# Fitting a minibinder to a strand edge of steroid Delta-isomerase

This site on steroid Delta-isomerase from Pseudomonadota posed a mixed chemical problem. An exposed β-strand offered backbone groups for hydrogen bonding, while the neighboring loops and helices placed polar side chains beside hydrophobic ones. A binder had to cover the nonpolar surface and still provide partners for the polar groups it took out of water.

Target sequence: MSAQTPERLCTLFTECFGAGDLDALVALYEDQAVLLPQPGHMARGRVAIRASLAAFLAMKGSFRMSPPRVIQGDGIALLFADWTLDAVGPDGSSINLAGQTTDVARRQPDGRWLYAIDSPFGVAGIG

Starting minibinder, 69 residues: SNRIIIRLVLAPRRRPAENGAADPDGYEPVLGFEWVVNIEDPRGRRVVLRYPVEAPPLEVIERALAYRF

Here is the predicted structure of the unmutated complex.
């Protein structure tokens, strides 16, 4: 599966996350992409991004993301979306994590779109 | 059936307002962000905890799971 639009990239992320498919999730990122999993922290490159995504997948939660608001230029797009992650803790607690992501996607030479920058807590998440 | 609810968001920091008349909850925004954790137990008791942004969010969730009223 590949994203032929920036909007499709967000849909694929949600599907891959819901399937727990870490390999497919990492494949949605450029080789030198940056993920900002919390303020003051940066995961650069697919190895670090994989580790960060694995931690959130370990919650085994239900991930939902709104359709993105998209500002698209030539081969590059800004994406803004609301997301939630709802999980059940080991004691049956209801856990809700939420944020507003700000992402940069880039069109690749083969036409598919990948994340170049993923900031799941938006501006708040850059420090 | 058990309804411990933990809600974690990253929210703007705030402080007690010096002139509380302008702010209904007595707080005003300041620069920066913090983790805000809302915990509600099945009896309806509620607590709001705040953590600095340097705290890992999954660790904040772990601490919330261990919270005792």
């Amino acid at each position: 599966m590949s994203a032929q639009t920036p909007e499709r990239l967000c849909t694929l992320f949600t599907e891959c996350f819901g399937a727990g498919d870490l390999d497919a999730l990492v494949a949605l990122y450029e080789d030198q992409a940056v993920l900002l999993p919390q303020p003051g922290h940066m995961a650069r490159g697919r190895v670090a991004i994989r580790a960060s995504l694995a931690a959130f997948l370990a919650m085994k939660g239900s991930f939902r993301m709104s359709p993105p608001r998209v500002i698209q230029g030539d081969g590059i797009a800004l994406l803004f979306a609301d997301w939630t992650l709802d999980a059940v803790g080991p004691d049956g607690s209801s856990i809700n994590l939420a944020g507003q992501t700000t992402d940069v996607a880039r069109r690749q030479p083969d036409g598919r779109w990948l994340y170049a920058i993923d900031s799941p807590f938006g501006v708040a998440g850059i420090g | 059936s058990n309804r411990i609810i933990i809600r974690l968001v990253l929210a703007p920091r705030r402080r007690p307002a010096e002139n509380g008349a302008a702010d209904p909850d007595g707080y005003e925004p300041v620069l920066g962000f913090e983790w805000v954790v809302n915990i509600e137990d099945p009896r309806g008791r509620r607590v709001v905890l705040r953590y600095p942004v340097e705290a890992p969010p999954l660790e904040v969730i772990e601490r919330a799971l261990a919270y005792r009223f």

In the starting model, the binder's first strand paired with the target strand from Ser94 to Ala98. Its second strand, a loop and a helix lay against the surrounding surface. All structures and binding effects here were computed estimates, untested by experiment.

## Step 1: p.Ile6Thr/p.Pro57Tyr

Binder Ile6, in the first strand, made backbone hydrogen bonds with target Ser94 and Asn96 and rested against Ile95. Binder Pro57, in the helix, touched target Gln38.

When introduced into this binder, p.Ile6Thr/p.Pro57Tyr impaired predicted binding, and the starting design was kept. The variant could not be placed reliably on the target. Threonine may have been too polar for target Ile95, or tyrosine too bulky for the helix contact, but their effects could not be separated.

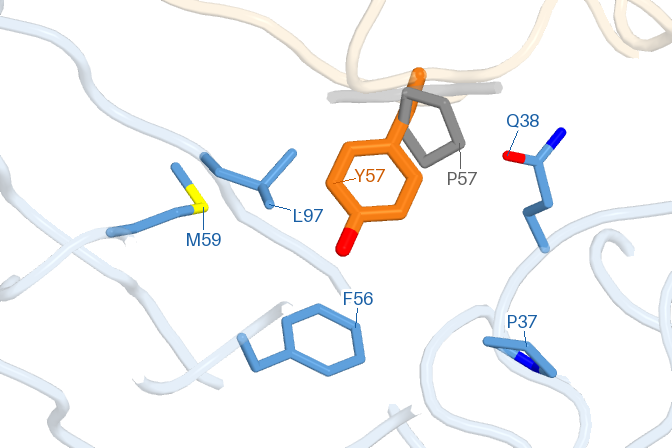
Replacement p.Pro57Tyr, with the old side chain in gray, the new one in orange, and target residues including Gln38, Phe56 and Leu97 in blue. Each close-up shows one of several predicted models, with close polar atoms joined by dashes; a bond that most other predictions lack is treated as absent in the text.

## Step 2: p.Val53Ser/p.Leu65Val

Val53 in the binder loop lay against target Pro39, and Leu65 in the binder helix met target Ile95.

The sequence containing p.Val53Ser/p.Leu65Val was predicted to bind more loosely and was dropped. Its position on the target was uncertain. Both replacements removed nonpolar surface from hydrophobic contacts, so either could have been responsible.

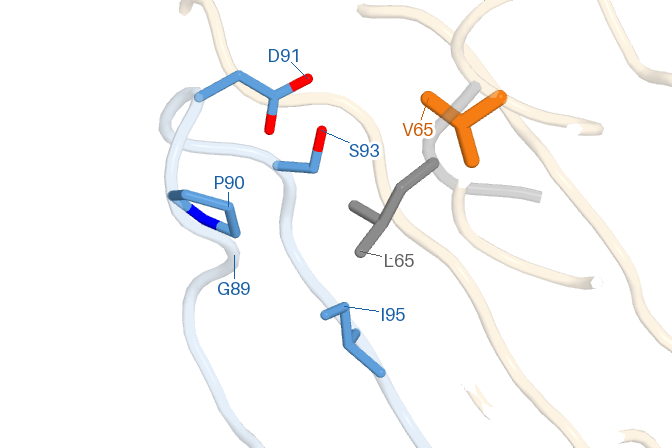
Replacement p.Leu65Val, overlaid on the earlier pose, near target Gly89, Pro90 and Ile95.

## Step 3: p.Ala55Val

Binder Ala55, in the loop, hydrogen-bonded to target Gln38 through its backbone.

Put simply, p.Ala55Val made the modeled binder stick less tightly, and the start remained the best design so far. No dependable complex emerged. A β-branched side chain can restrict a loop, but no contacts were available to explain the result.

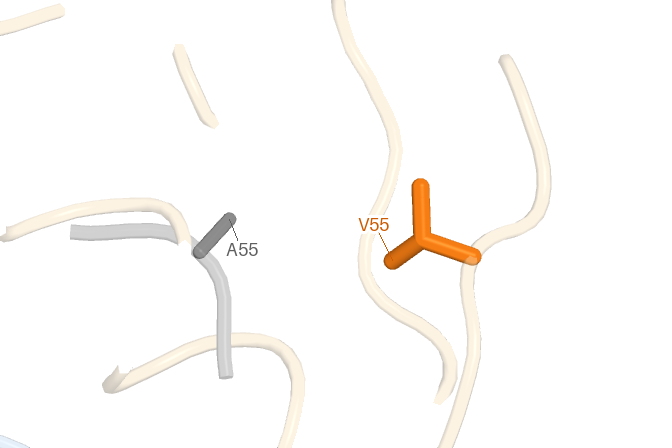
Replacement p.Ala55Val, overlaid on the earlier pose, with no target residue near enough to draw.

## Step 4: p.Leu65Phe

Binder Leu65 made an aliphatic contact between the helix and target Ile95.

Introducing p.Leu65Phe impaired computed binding, so leucine stayed. The binding geometry was unresolved. Phenylalanine is also hydrophobic, which suggested that the difficulty lay in the size or shape of its rigid ring.

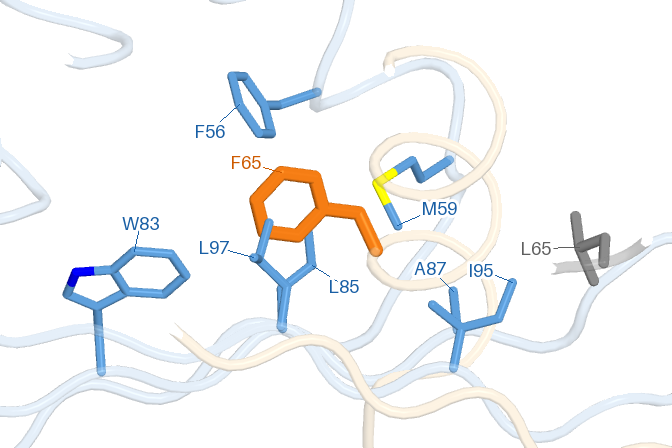
Replacement p.Leu65Phe, overlaid on the earlier pose, with target Phe56, Trp83, Ile95 and Leu97.

## Step 5: p.Glu54Val/p.Leu65Phe

The backbone of binder loop residue Glu54 bonded to target Gln38, while binder Leu65 touched target Ile95.

The sequence containing p.Glu54Val/p.Leu65Phe was expected to bind more loosely than the start and was set aside. Again there was no trustworthy placement. Valine did not rescue the phenylalanine variant, and its own effect remained unknown.

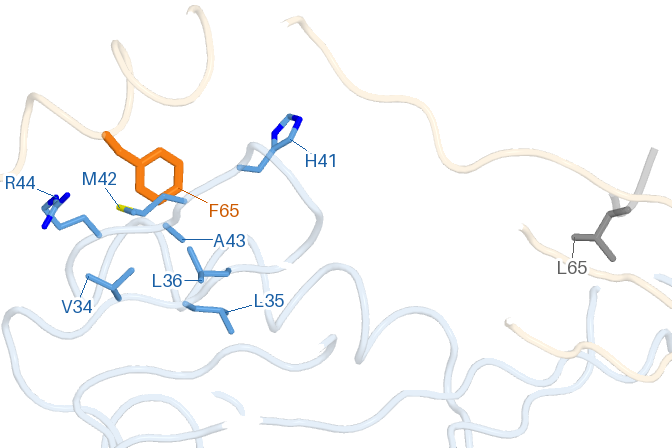
Replacement p.Leu65Phe, overlaid on the earlier pose, with target residues including Leu36, His41 and Met42.

## Step 6: p.Ile5Thr/p.Ala55Val

Binder Ile5, in the first strand, only grazed target Ser94. Binder Ala55 had its backbone bond to target Gln38.

Put simply, p.Ile5Thr/p.Ala55Val was predicted to make the binder stick far more tightly, and both replacements were carried forward.

Thr5 settled against target Ser94, and the backbones of binder Asn2 and Ile4 gained hydrogen bonds to target Ser93. Val55 scarcely reached target Gln38. Since valine alone had been unfavorable in step 3, threonine made the difference, at least alongside Val55. Its small, polar, strand-favoring side chain probably suited the neighboring serine better than isoleucine did.

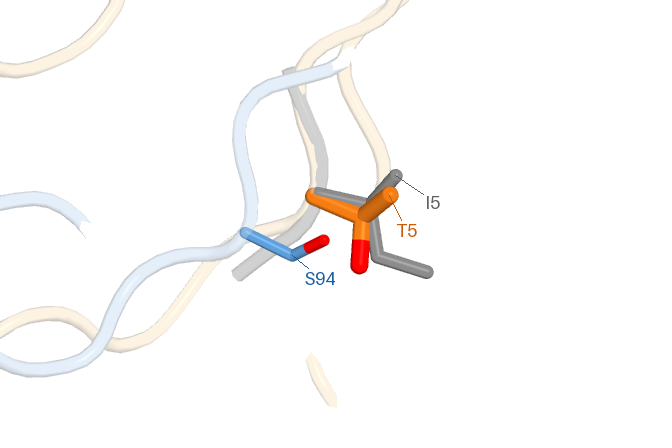
Replacement p.Ile5Thr beside target Ser94.

## Step 7: p.Thr5Asn/p.Leu10Tyr

Binder Thr5 contacted target Ser94. Farther along the strand, binder Leu10 sat in a hydrophobic patch formed by target Pro39, Phe121 and Ala124.

When introduced into the best design so far, p.Thr5Asn/p.Leu10Tyr greatly impaired predicted binding and was discarded. No reliable interface could be inspected. Asparagine favors strands less than threonine does, and tyrosine brought bulk and a hydroxyl to a nonpolar patch, so either might have disturbed the pairing.

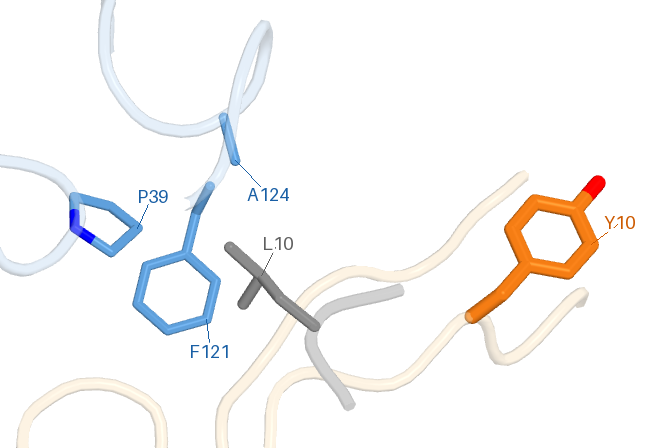
Replacement p.Leu10Tyr, overlaid on the earlier pose, with target Pro39, Phe121 and Ala124.

## Step 8: p.Thr5Tyr/p.Leu10Ile

The same binder residues changed: Thr5 beside target Ser94, and Leu10 against target Pro39, Phe121 and Ala124.

The sequence containing p.Thr5Tyr/p.Leu10Ile bound far more loosely in the prediction and was not kept. Its docking was uncertain. Tyrosine may have crowded the strand, or isoleucine, which branches closer to the backbone than leucine, may have fitted the patch poorly.

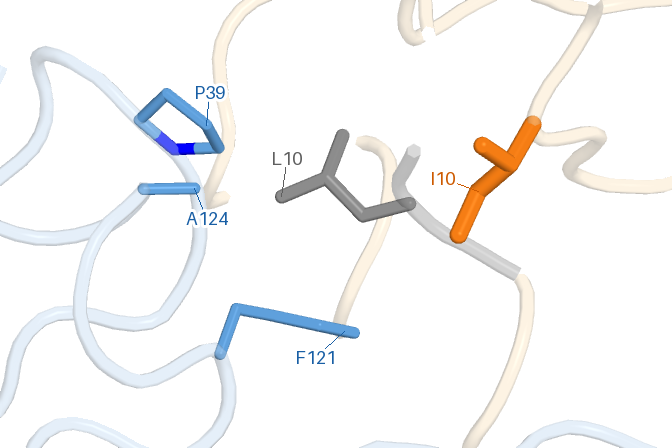
Replacement p.Leu10Ile, overlaid on the earlier pose, with target Pro39, Phe121 and Ala124.

## Step 9: p.Val9Ile/p.Glu54Asp

Binder Val9, in the first strand, brushed target Ala98. Binder Glu54 now had only slight contact with target Gln38.

Put simply, p.Val9Ile/p.Glu54Asp left the modeled binder sticking about as before, and the step 6 design stayed. Ile9 and Asp54 kept the same marginal contacts. Both replacements conserved the chemistry of peripheral side chains, which probably explained the lack of effect.

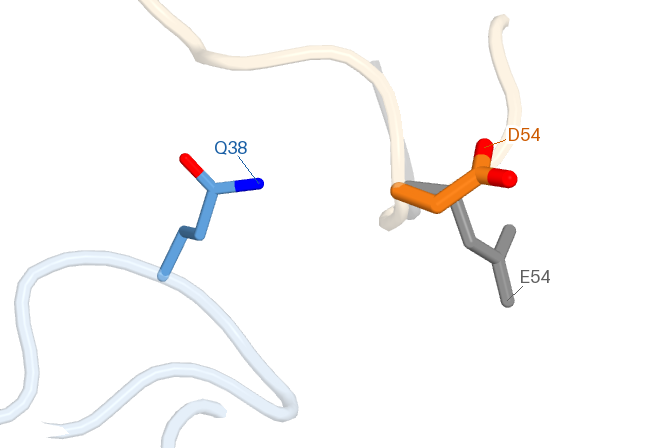
Replacement p.Glu54Asp near target Gln38.

## Step 10: p.Thr5Tyr/p.Leu10Trp

Binder Thr5 lay against target Ser94, and binder Leu10 covered target Pro39, Phe121 and Ala124.

Introducing p.Thr5Tyr/p.Leu10Trp severely impaired computed binding, and neither replacement was retained. The variant found no well-defined position. Two large rings plausibly obstructed the strand, but binder position 10 had never changed without position 5, so the losses could not be assigned to either.

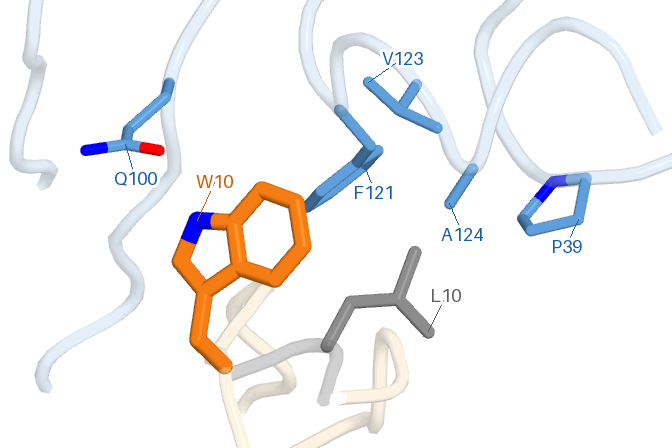
Replacement p.Leu10Trp, overlaid on the earlier pose, with target Pro39, Phe121, Val123 and Ala124.

## Step 11: p.Glu54Asp

Binder Glu54, which skimmed target Gln38, was now replaced alone.

The sequence containing p.Glu54Asp was predicted to bind with essentially unchanged tightness, so glutamate stayed. The Asp54 backbone bonded to target Gln38, while binder Arg7 lost its packing against target Asn96. These changes may have offset each other, and as in step 9, the length of the acidic side chain seemed unimportant.

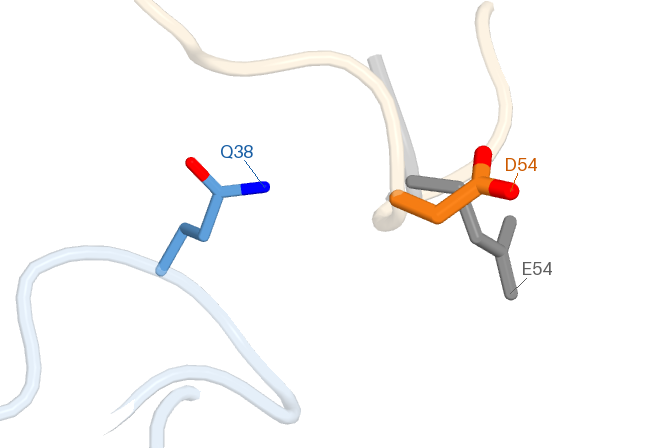
The single replacement p.Glu54Asp beside target Gln38.

## Step 12: p.Val53Pro

Binder Val53 rested on target Pro39 and, in this design, made a backbone hydrogen bond to target Gln38.

Put simply, p.Val53Pro was predicted to make the binder stick far more tightly, and this became the best design so far.

Pro53 kept the contact with target Pro39 without the hydrogen bond. Its ring may have held the loop in a suitable shape while preserving nonpolar packing.

The binder's first strand also rearranged. Binder Ser1 reached target Gly92, binder Asn2 paired with the backbone of target Ser94, and binder Ile4 met target Ile95. Ile4 lost its bond to target Ser93, and binder Thr5 and Ile6 left target Ser94. The strand appeared to have slid by two residues, putting binder Leu8 where Leu10 had been. How a loop replacement caused this was unclear.

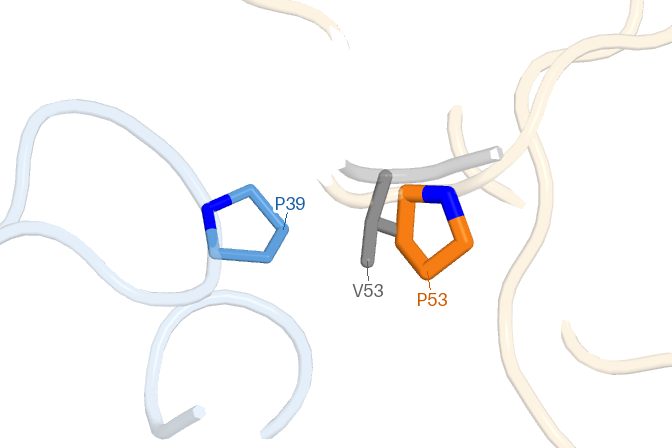
Replacement p.Val53Pro against target Pro39.

## Step 13: p.Pro57Thr

Binder Pro57, at the start of the helix, now touched target Gln38 and Phe56.

When introduced into this binder, p.Pro57Thr had no appreciable effect on predicted binding and was not adopted. Thr57 hydrogen-bonded to target Gln38 and contacted Phe56 and Leu97. However, binder Glu54 lost its backbone bond to target Gln38, and binder Ile61 left target Ile95, possibly canceling the gains.

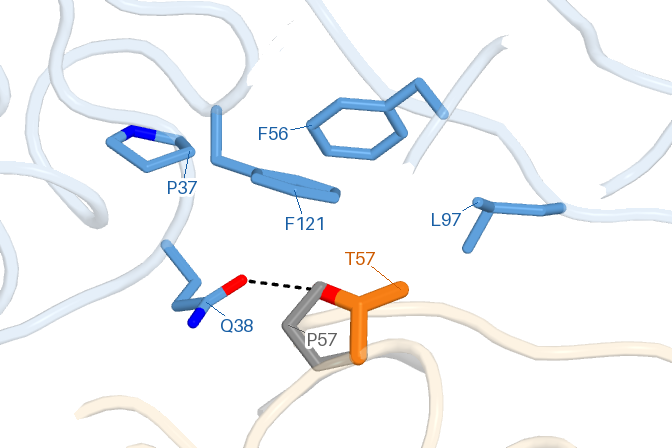
Replacement p.Pro57Thr with target Gln38, Phe56, Leu97 and Phe121.

## Step 14: p.Ile6Trp/p.Leu8Tyr

In the shifted strand, binder Ile6 paired with the backbone of target Asn96 and Ala98 and leaned on Leu97. Binder Leu8 occupied the patch of target Pro39, Phe121 and Ala124.

The sequence containing p.Ile6Trp/p.Leu8Tyr was expected to bind far more loosely, and the step 12 design stood. No credible arrangement was obtained. One or both rings were probably too large to fit while the backbones stayed within hydrogen-bonding distance.

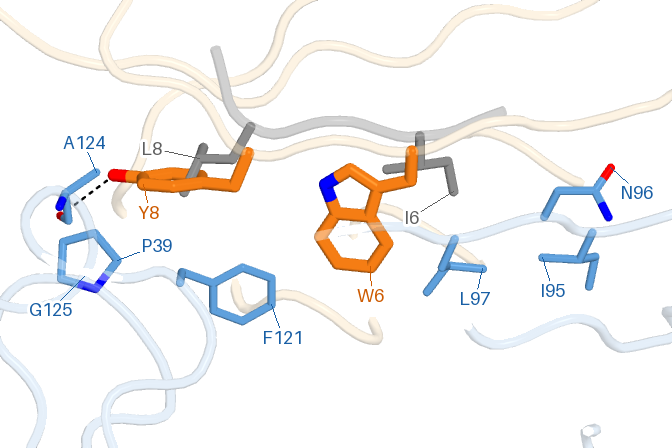
Replacements p.Ile6Trp/p.Leu8Tyr with target Pro39, Ile95, Leu97, Phe121 and Ala124.

## Step 15: p.Arg7His/p.Pro56Ser

Binder strand residue Arg7 hydrogen-bonded to the backbone and side chain of target Asn96 and touched Ala98. Binder loop residue Pro56 lay against target Gln38.

Put simply, p.Arg7His/p.Pro56Ser made the modeled binder stick less tightly, and the pair was dropped. His7 contacted and bonded to target Asn96 but no longer reached its backbone or Ala98. Ser56 only grazed target Gln38, and binder Leu65 lost contact with target Gly89. Histidine's shorter reach and a more flexible loop could each have contributed.

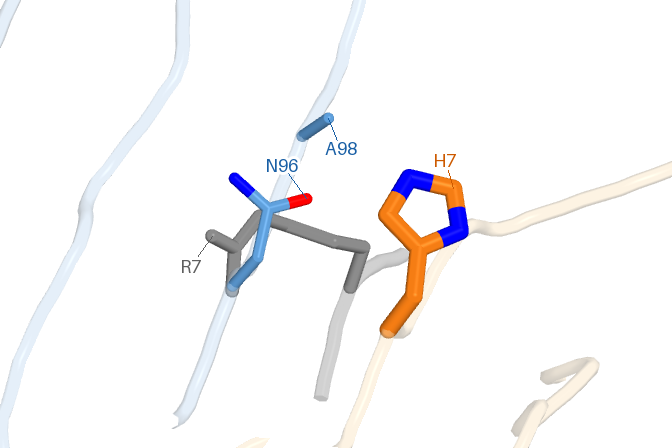
Replacement p.Arg7His, with the old binder overlaid on the new pose, near target Asn96 and Ala98.

## Step 16: p.Asn2Leu/p.Phe33Tyr

Binder Asn2, near the N-terminus, bonded through its backbone to target Ser93 and Ser94. Binder Phe33, in the second strand, touched target Val123 and Ala124.

Introducing p.Asn2Leu/p.Phe33Tyr had essentially no effect on computed binding, and the step 12 design remained. Leu2 kept the same bonds, as was reasonable for backbone interactions. Tyr33 retained only target Ala124, and binder Leu65 left target Gly89, apparently at little net cost.

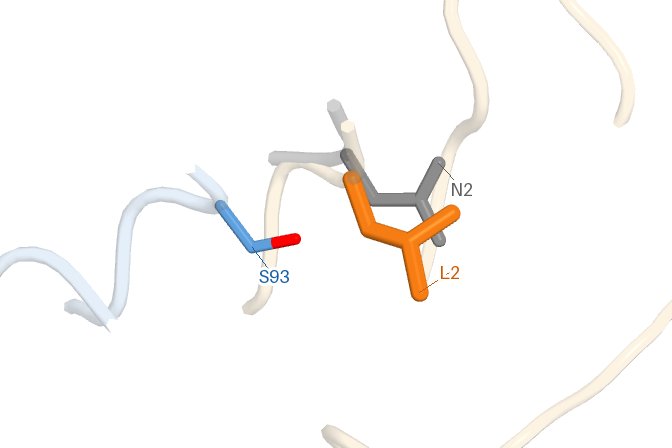
Replacement p.Asn2Leu beside target Ser93.

## Step 17: p.Phe33Tyr/p.Pro57Leu

Binder Phe33 contacted target Val123 and Ala124, while binder Pro57 contacted target Gln38 and Phe56.

The sequence containing p.Phe33Tyr/p.Pro57Leu was predicted to bind more tightly, and both replacements were kept.

Leu57 lay against target Phe56 and Leu97 and made a backbone bond to Gln38. Tyr33 touched target Ala124. Target Gln38 also gained packing from binder Trp35 and a backbone bond from binder Pro53, while the backbone bond of binder Glu54 moved to target His41. Binder Leu58 and Ile61 lost contact with target Met59 and Ile95, respectively.

Leucine was the likelier contributor, since it offered nonpolar reach that threonine lacked, and Tyr33 had appeared in a neutral pair. It was never tried alone, however.

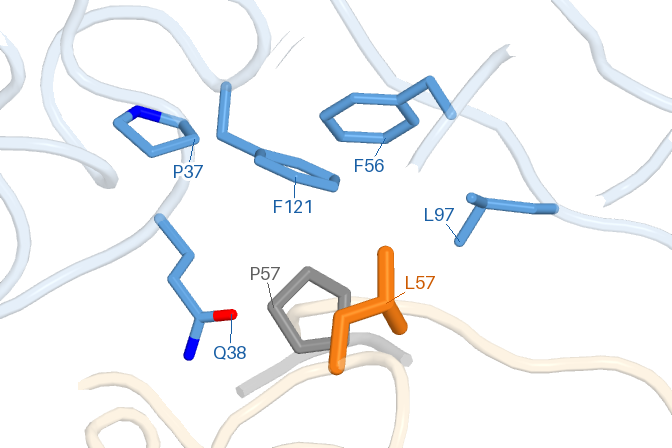
Replacement p.Pro57Leu with target Gln38, Phe56, Leu97 and Phe121.

## What the predictions favored

The best design overall came from step 17 and carried p.Ile5Thr/p.Phe33Tyr/p.Val53Pro/p.Ala55Val/p.Pro57Leu. Its interface was modeled with confidence, and its predicted binding was far better than that of the start.

Final sequence: SNRITIRLVLAPRRRPAENGAADPDGYEPVLGYEWVVNIEDPRGRRVVLRYPPEVPLLEVIERALAYRF

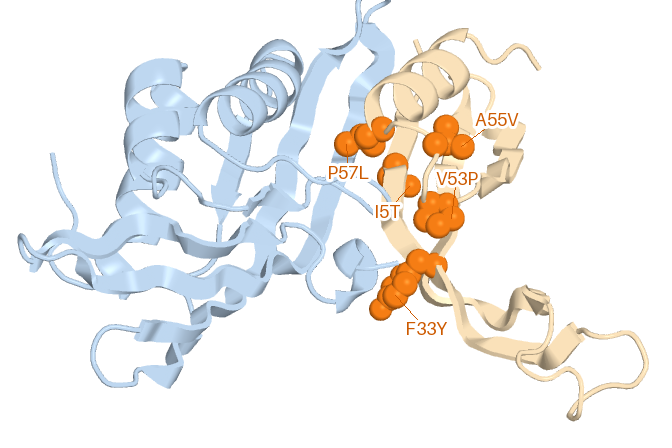
The final complex, with the target in pale blue, the binder in pale orange, and side chains that differ from the start as orange spheres.

The predictions favored a binder whose backbone at positions 2, 4 and 6 paired with target Ser94 and Asn96. Aliphatic side chains accompanied that pairing: Ile4 on target Ile95, Ile6 on target Leu97, and Leu8 on target Pro39, Phe121 and Ala124. The long, polar binder Arg7 reached target Asn96. Threonine was preferred to isoleucine at binder position 5, although its direct contact did not persist.

Around target Gln38 and Pro39, the models favored binder Pro53, hydrogen bonds from the loop backbone, and aromatic cover from binder Trp35. The binder helix supplied further aliphatic contacts, with Leu57 on target Phe56 and Leu97, Ile61 on target Met59, and Leu65 on target Ile95. Binder positions 2, 9 and 33 tolerated the replacements tried, and position 54 accepted either acid.

The predictions disfavored binder Phe65, and Val55 without Thr5. On the evidence of paired replacements only, they also argued against large aromatic rings in the first strand, serine at loop positions 53 and 56, and a shorter side chain at position 7.